Designing an antibody Fv against a Kurthia deaminase family protein

The target is a cytidine and deoxycytidylate deaminase zinc-binding region family protein from Kurthia.

Target sequence (residues cited without a prefix): MEQDILFLRKAIELAKQAKQEKDEPFGALLVKDSVIVATGQNYVKRNQNPIAHAELEAIYTYCAQSGMTDLQDYTLYSSCEPCPMCISAAIWANVGRIVYSVPGKQVAEKIGSMFQLSSEDLTTHSANKPKLIGPLLQDEGIRVFE

Starting Fv (heavy chain H: and light chain L:, each numbered sequentially): VH: QVQLQESGPGLVKPSETLSLTCTVSGFSNSLYEYHWVRQAPGKGLEWLGVILDNGIANYNTPFTSRLTISVDTSKNQFSLKLSSVTAADTAVYYCARGFEIVIDHWGQGTLVTVSS VL: EIVLTQSPDFQSVTPKEKVTITCRASQSVYKALHWYQQKPDQSPKLLIKHASTLHSGIPSRFSGSGSGTDFTLTINSLEAEDAATYYCQQWGSLPLTFGQGTKLEIK

The predicted pose of the binder on its target:
């Protein structure tokens, strides 16, 4: 829990960096054994790639570089509740824990939403069941949308 | 280009604490991890531990009772304290920086001799 | 912990020869295996990351291959400046471990 707060703040800092680069403010980290093994931020506009979401970028980059395909011992930290695409990627990769700051409903109030499904909706209907932890630090996390 | 520089006493008496500081040319707000690695004379490389700029650390198992790594971002420094040293702790000590599990920058190293 | 065993421990080599160094992990590290060069009285220098990716600024005569437990560092057409000790290192699992080193000397 204490480490979760510290890593989640780093995901929020990545979201601020995405905003500074004129992308939507989303950031993510993949962590194992208290070490950051991959990072991601929203690159949709910068890379002209509509699926370049922070969580997907972190998972993809790590698996491509390391060759790892089962992330059971890993935690994904996200500045926002993952969208259905990103939660599905985490489920597919068997991510053990997912920790997020801003709930999806609050994100939708700020910038709209493509889906009306929560991360919990997806995890309760999946074979792989990541432990979903959130919201945490939501007052800090929501400020990136100001 | 990042630069790392080790500093501290080159001679430490047995049973005392070895204390080293690594000065980094700039702590980014950040995603980097900072390592200590040592090399006994004529021997290979031995990883001691890692720390993030938020203070989260991980230590190699033999050192968990004797080793503390700490960080001071206001000074762009991270530090090593190794207690209860013996002659077996004589080594060149390197600080290093990694990113996403790849160590890509090393300091010059500093020899620490443990002797009476 | 994951033990990395390099072969050979030592090799005397002639310039322009092809040199092969192996590293075997006690359990799979997937592609999380890196190679370092250390010249006498110098700090280690990253050569190859993630088993096969050449680090920026490293000459193309160096290459790496392998995944899982068996890895190879290759120097195509050795140069005199390549006399050094070479280490493999894994971060597939903590603690980080290094191989015992392979020392290359010029004949």
């Amino acid at each position: 829990m204490e480490q979760d707060i510290l890593f989640l703040r780093k995901a929020i800092e990545l979201a601020k960096q995405a905003k500074q680069e004129k992308d939507e403010p989303f950031g993510a980290l993949l962590v194992k054994d208290s070490v950051i093994v991959a990072t991601g931020q929203n690159y949709v506009k910068r890379n002209q790639n509509p699926i370049a979401h922070a969580e997907l970028e972190a998972i993809y980059t790590y698996c491509a570089q390391s060759g790892m395909t089962d992330l059971q011992d890993y935690t994904l930290y996200s500045s926002c509740e993952p969208c259905p695409m990103c939660i599905s990627a985490a489920i597919w990769a068997n991510v053990g824990r997912i920790v997020y700051s801003v709930p999806g409903k609050q994100v939708a109030e700020k910038i709209g939403s493509m889906f009306q499904l929560s991360s919990e909706d997806l995890t309760t209907h999946s074979a792989n069941k990541p432990k979903l932890i959130g919201p945490l630090l939501q007052d800090e996390g929501i400020r990136v949308f100001e | 280009q990042v630069q790392l520089q080790e500093s501290g006493p080159g001679l430490v008496k047995p049973s005392e604490t070895l204390s080293l500081t690594c000065t980094v040319s700039g702590f980014s707000n950040s995603l980097y991890e900072y390592h200590w690695v040592r090399q006994a004379p004529g021997k290979g490389l031995e990883w001691l531990g890692v720390i993030l700029d938020n203070g989260i650390a991980n230590y190699n198992t033999p050192f968990t009772s004797r080793l503390t790594i700490s960080v001071d971002t206001s000074k762009n420094q991270f530090s090593l304290k190794l207690s209860s040293v013996t002659a077996a702790d004589t080594a060149v000590y390197y600080c290093a920086r990694g990113f996403e599990i790849v160590i890509d920058h090393w300091g010059q190293g500093t020899l620490v001799t443990v002797s009476s | 912990e994951i033990v990395l065993t390099q072969s050979p421990d030592f090799q005397s080599v002639t310039p322009k020869e092809k040199v092969t160094i192996t590293c075997r992990a006690s359990q799979s590290v997937y592609k999380a295996l890196h190679w370092y060069q250390q010249k006498p009285d110098q700090s280690p220098k990253l050569l190859i990351k993630h088993a096969s990716t050449l680090h920026s600024g490293i000459p193309s005569r160096f290459s790496g291959s392998g995944s899982g437990t068996d890895f190879t560092l290759t120097i195509n057409s050795l140069e005199a400046e390549d006399a050094a000790t070479y280490y493999c290192q894994q971060w597939g699992s903590l603690p980080l471990t290094f191989g015992q080193g392979t020392k290359l000397e010029i004949k």

Every structure and outcome here comes from computer prediction, with nothing measured in an assay.

1. H:N54 in CDR-H2 only grazes L6 and K10. If the binder carried H:N54->V, would its binding get stronger? Yes, it is predicted to strengthen. Valine rests against both helix residues, probably because its nonpolar branches suit leucine and the hydrocarbon stem of lysine. This mutant becomes the parent, the best design so far and the base for new replacements.

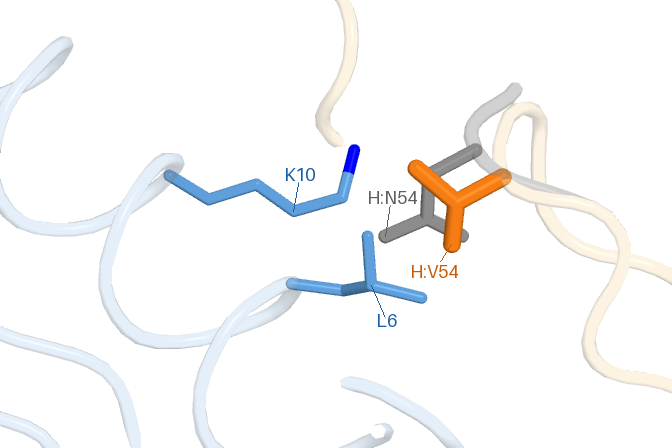
H:N54->V beside L6 and K10, with the old side chain gray, the new one orange and target residues blue. Dashes in these pictures mark polar contacts in a single prediction; the discussion ignores those that don't recur across predictions.

2. H:D53 in CDR-H2 forms a salt bridge with K10. Is H:D53->Y bad news for binding? Yes, predicted binding suffers badly, and the parent stays. Tyrosine finds no lasting partner. Although H:N29 gains a hydrogen bond to K10, H:V54 loses its packing there and H:L31 leaves L14. Removing the charge pair likely unsettles the surrounding contacts.

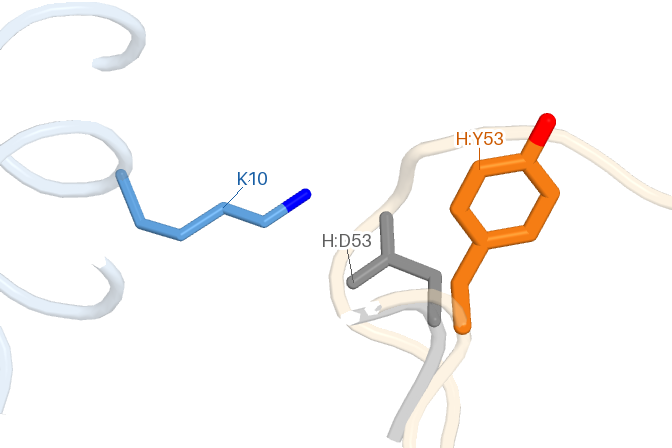
H:D53->Y, shown with the target's K10.

3. H:L31 in CDR-H1 lies against L14 and T39. How would you describe the impact of H:L31->G on binding? Strongly negative, by prediction, so leucine is kept. Glycine merely brushes K10 and I36, a backbone hydrogen bond to K10 shifts from H:S30 to H:N29, and H:N58 loses its bond to D33. These wider changes suggest that glycine's flexibility disturbs the loop.

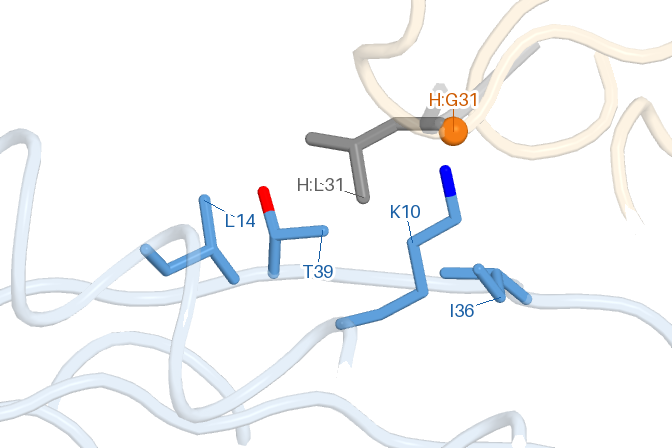
H:L31->G amid K10, L14, I36 and T39.

4. H:S30 in CDR-H1 hydrogen-bonds to K10 through its backbone. Does the H:S30->N mutant still hold onto the target as well as before? Yes, about as well in the model, and the parent is unchanged. Asparagine makes the same bond, which presumably depends little on the side chain.

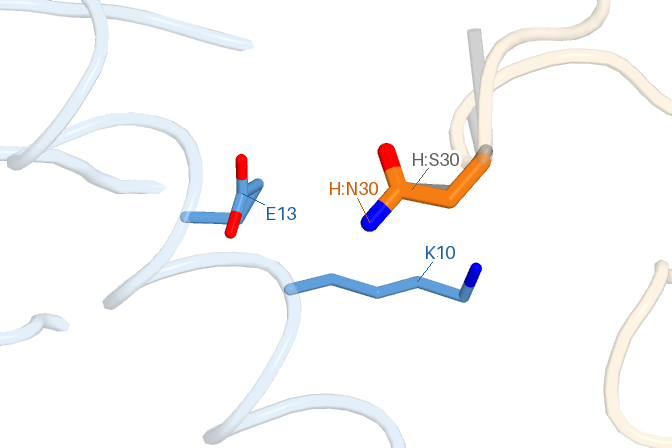
H:S30->N near K10 and E13.

5. H:D53 pairs with K10, while L:L94 in CDR-L3 leans on D33. Could you tell me whether H:D53->E/L:L94->W loses or gains affinity relative to the parent? It loses a great deal of predicted affinity and is dropped. Tryptophan still meets D33, but glutamate hardly engages K10. The longer acid may misplace the charge, though the bulky tryptophan could share the blame.

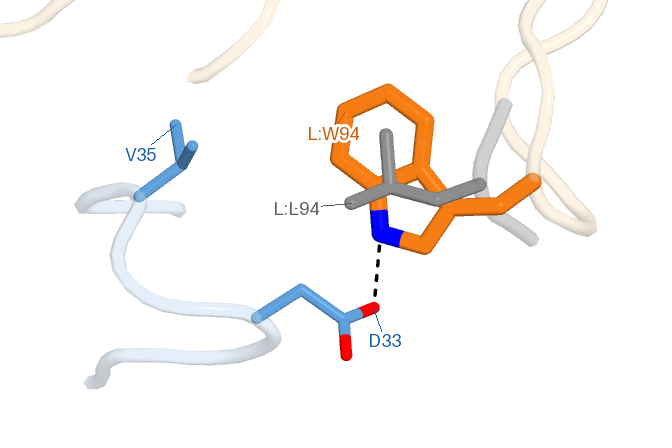
L:L94->W with D33 and V35.

6. H:I56 in CDR-H2 sits against Q3, L6 and F7. Can you identify the impact of H:I56->L on binding strength? Computed strength is essentially unaffected, so isoleucine stays. Leucine covers the same helix residues, suggesting that this patch accepts either branching pattern in a nonpolar side chain of this size.

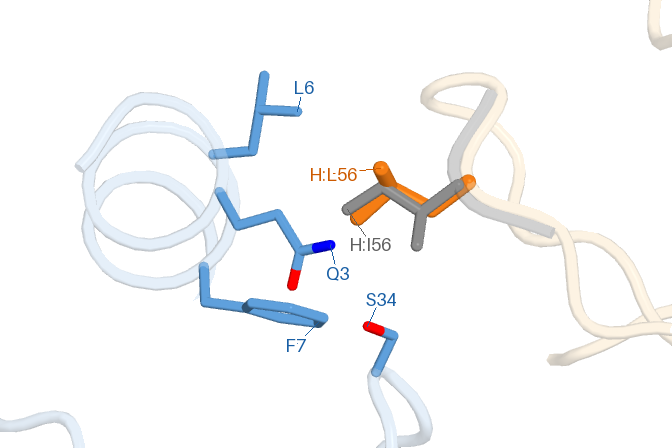
H:I56->L among Q3, L6, F7 and S34.

7. H:E100 in CDR-H3 lies along V37 and A38 and hydrogen-bonds to both the backbone and side chain of T39. L:V29 in CDR-L1 skims S66 and M68. If the binder carried H:E100->D/L:V29->F, would binding get stronger? No, it is predicted to weaken sharply, and neither replacement is kept.

Aspartate touches V37 and bonds backbone to backbone with I36, but gives up T39. Phenylalanine has no stable contact. H:F99 settles onto I36, V37 and A38, while H:L31 loses L14, H:N58 loses D33 and L:Y30 loses G67. The shorter acid probably cannot reach T39, although the light-chain replacement may also hurt.

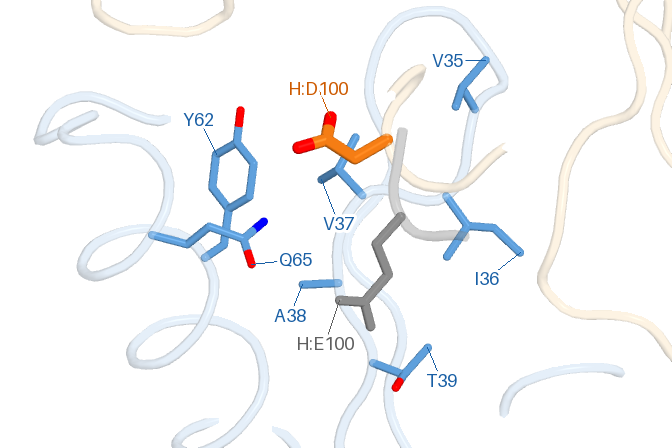
H:E100->D with strand residues V35 to T39, plus Y62 and Q65.

8. L:Y30 in CDR-L1 rests on the target loop at G67 and M68. Frankly, is L:Y30->K bad news for binding? No, good news: modelled binding rises, and this mutant is the new parent. Lysine touches the same residues and forms no new salt bridge, so the contacts leave the gain unexplained.

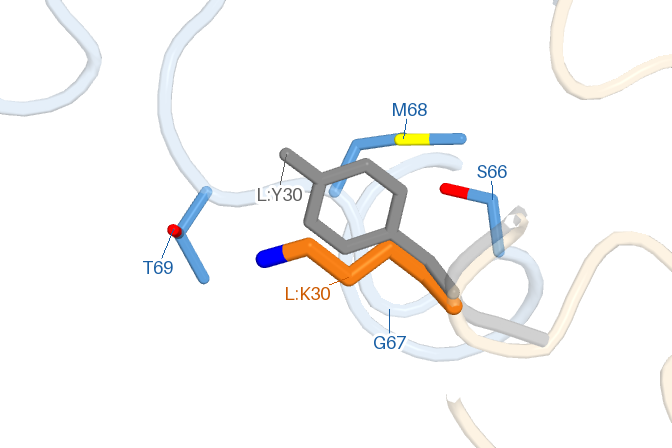
L:Y30->K alongside S66, G67, M68 and T69.

9. In CDR-L3, L:W91 presses on V35 and the backbone of L:G92 hydrogen-bonds to K32. How would you describe the impact of L:W91->Y/L:G92->A on binding? Positive, the prediction says, and both replacements enter the parent. Tyrosine contacts S66 in place of V35, and alanine keeps the K32 bond. Elsewhere, new hydrogen bonds join H:S30 to E13 and L:H50 to Q65. A smaller ring or a stiffer loop may seat the Fv better, but neither replacement can be credited alone.

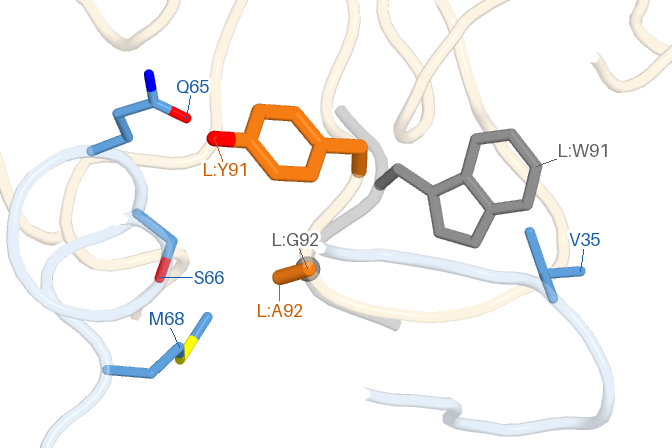
L:W91->Y/L:G92->A with V35, Q65, S66 and M68.

10. L:K31 in CDR-L1 hydrogen-bonds to the backbones of A64 and S66 and lies against S66 and G67. Does the L:K31->R mutant hold on as well as the parent? Yes, its predicted hold is about equal, and lysine remains. Arginine loses the G67 contact but preserves the rest, likely because it too is a long, positively charged hydrogen-bond donor suited to this helix end.

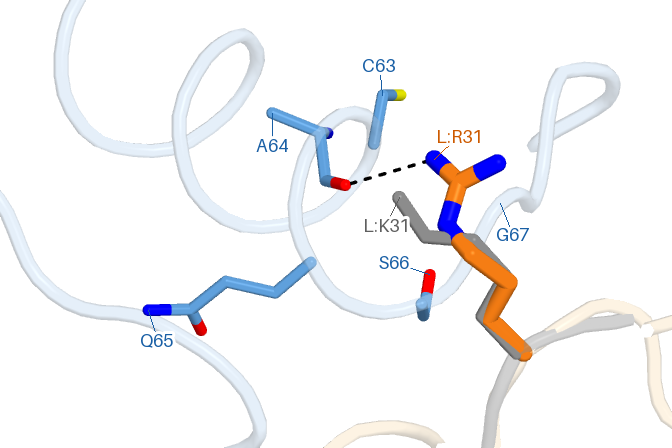
L:K31->R next to target residues C63 to G67.

11. H:S30 now hydrogen-bonds to E13 as well as K10. Could you tell me whether H:S30->G loses or gains affinity? Neither, as computed, so the parent stands. Glycine retains the backbone bond to K10 and loses the one to E13, which therefore seems to contribute little.

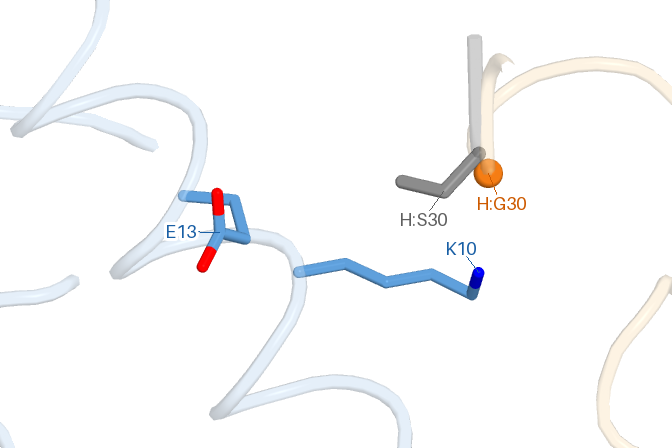
H:S30->G, drawn with K10 and E13.

12. H:L31 contacts L14 and T39, and H:F99 in CDR-H3 just reaches T39. What impact does H:L31->A/H:F99->L have on binding strength? Predicted strength hardly changes, and the pair is not adopted. Alanine only grazes I36 and T39, and the new leucine makes no persistent contact. Unless H:F99->L compensates, bulk at H:31 looks dispensable, which points to backbone flexibility as the trouble with glycine there.

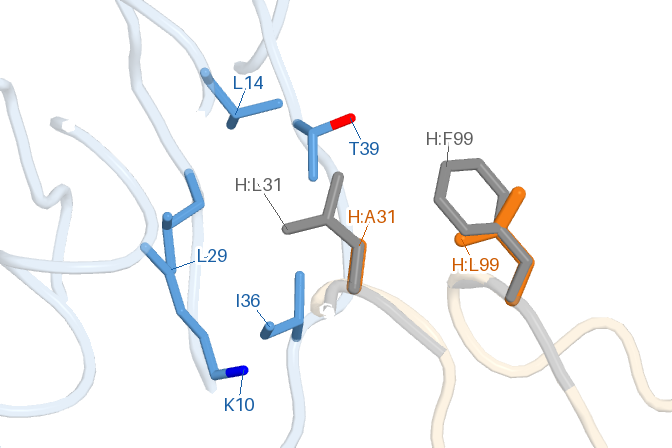
H:L31->A/H:F99->L with K10, L14, L29, I36 and T39.

13. L:K30 rests on G67 and M68, and the backbone of L:A92 bonds to K32. If the binder carried L:K30->T/L:A92->L, would binding get stronger? No, it is expected to stay about the same, and the parent is retained. Threonine touches G67 and hydrogen-bonds to the S66 backbone. Leucine keeps the K32 bond and takes over M68, while H:S30 loses E13. The gains and losses plausibly cancel.

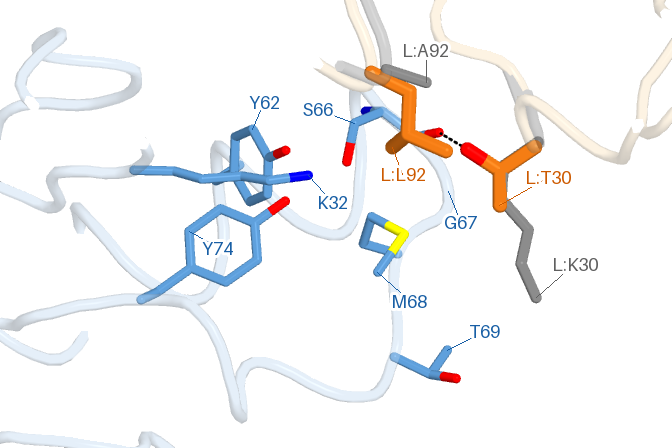
L:K30->T/L:A92->L with K32, Y62, S66 to T69, and Y74.

14. H:V50 in CDR-H2 lightly meets V35, while H:E100 spans V37 and A38 and bonds to T39. Is H:V50->L/H:E100->Y bad news for binding? Yes, predicted binding suffers, and the mutant is set aside. Leucine fits against V35. Tyrosine covers I36 through T39 and hydrogen-bonds to T39, but no longer to its backbone. H:L31 also loses L14, H:I101 loses V37 and L:H50 loses its Q65 bond. Added bulk from either replacement may push other contacts apart.

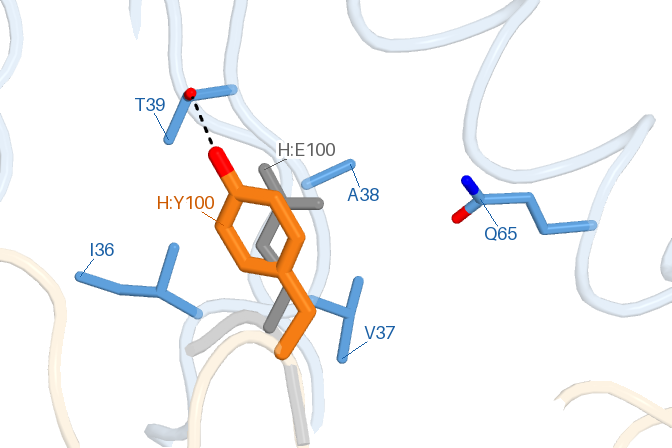
H:E100->Y beside I36, V37, A38, T39 and Q65.

The best design overall is mutant 9, which carries H:N54->V/L:Y30->K/L:W91->Y/L:G92->A. It is predicted to bind far better than the starting Fv, and its interface is modelled with confidence.

Final sequence: VH: QVQLQESGPGLVKPSETLSLTCTVSGFSNSLYEYHWVRQAPGKGLEWLGVILDVGIANYNTPFTSRLTISVDTSKNQFSLKLSSVTAADTAVYYCARGFEIVIDHWGQGTLVTVSS VL: EIVLTQSPDFQSVTPKEKVTITCRASQSVKKALHWYQQKPDQSPKLLIKHASTLHSGIPSRFSGSGSGTDFTLTINSLEAEDAATYYCQQYASLPLTFGQGTKLEIK

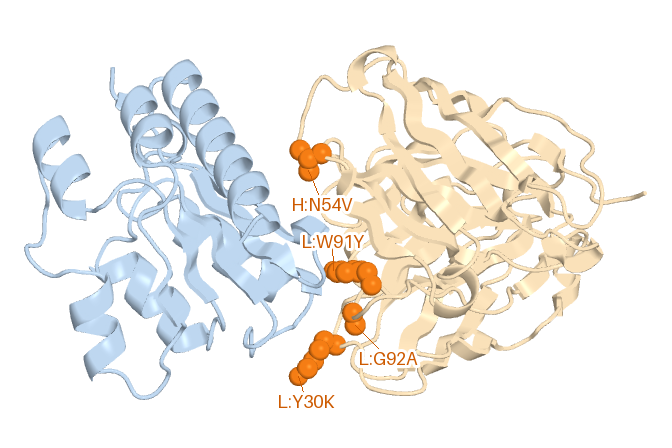
The whole final complex, with the target pale blue, the binder pale orange and side chains that differ from the start as orange spheres.

So what does this target want from a binder? Along the helix from Q3 to L14, the predictions favor aspartate at H:53 to pair with K10, flanked by nonpolar side chains: leucine at H:52, valine at H:54, and isoleucine or leucine at H:56. H:30 appears to work through its backbone and accepts serine, asparagine or glycine.

On the strand from V35 to T39, they favor glutamate at H:100, long enough to bond to T39, with H:I101 covering the valines. Around A64 to M68, they favor a long basic residue at L:31, lysine over tyrosine at L:30, and L:Y91 together with L:A92.

The predictions argue against glycine at H:31 and against disturbing either acid, since every mutant that replaces H:D53 or H:E100 fares worse, even with the charge preserved. Of those acid replacements, only H:D53->Y is tested alone, so the case for H:D53 is the firmer.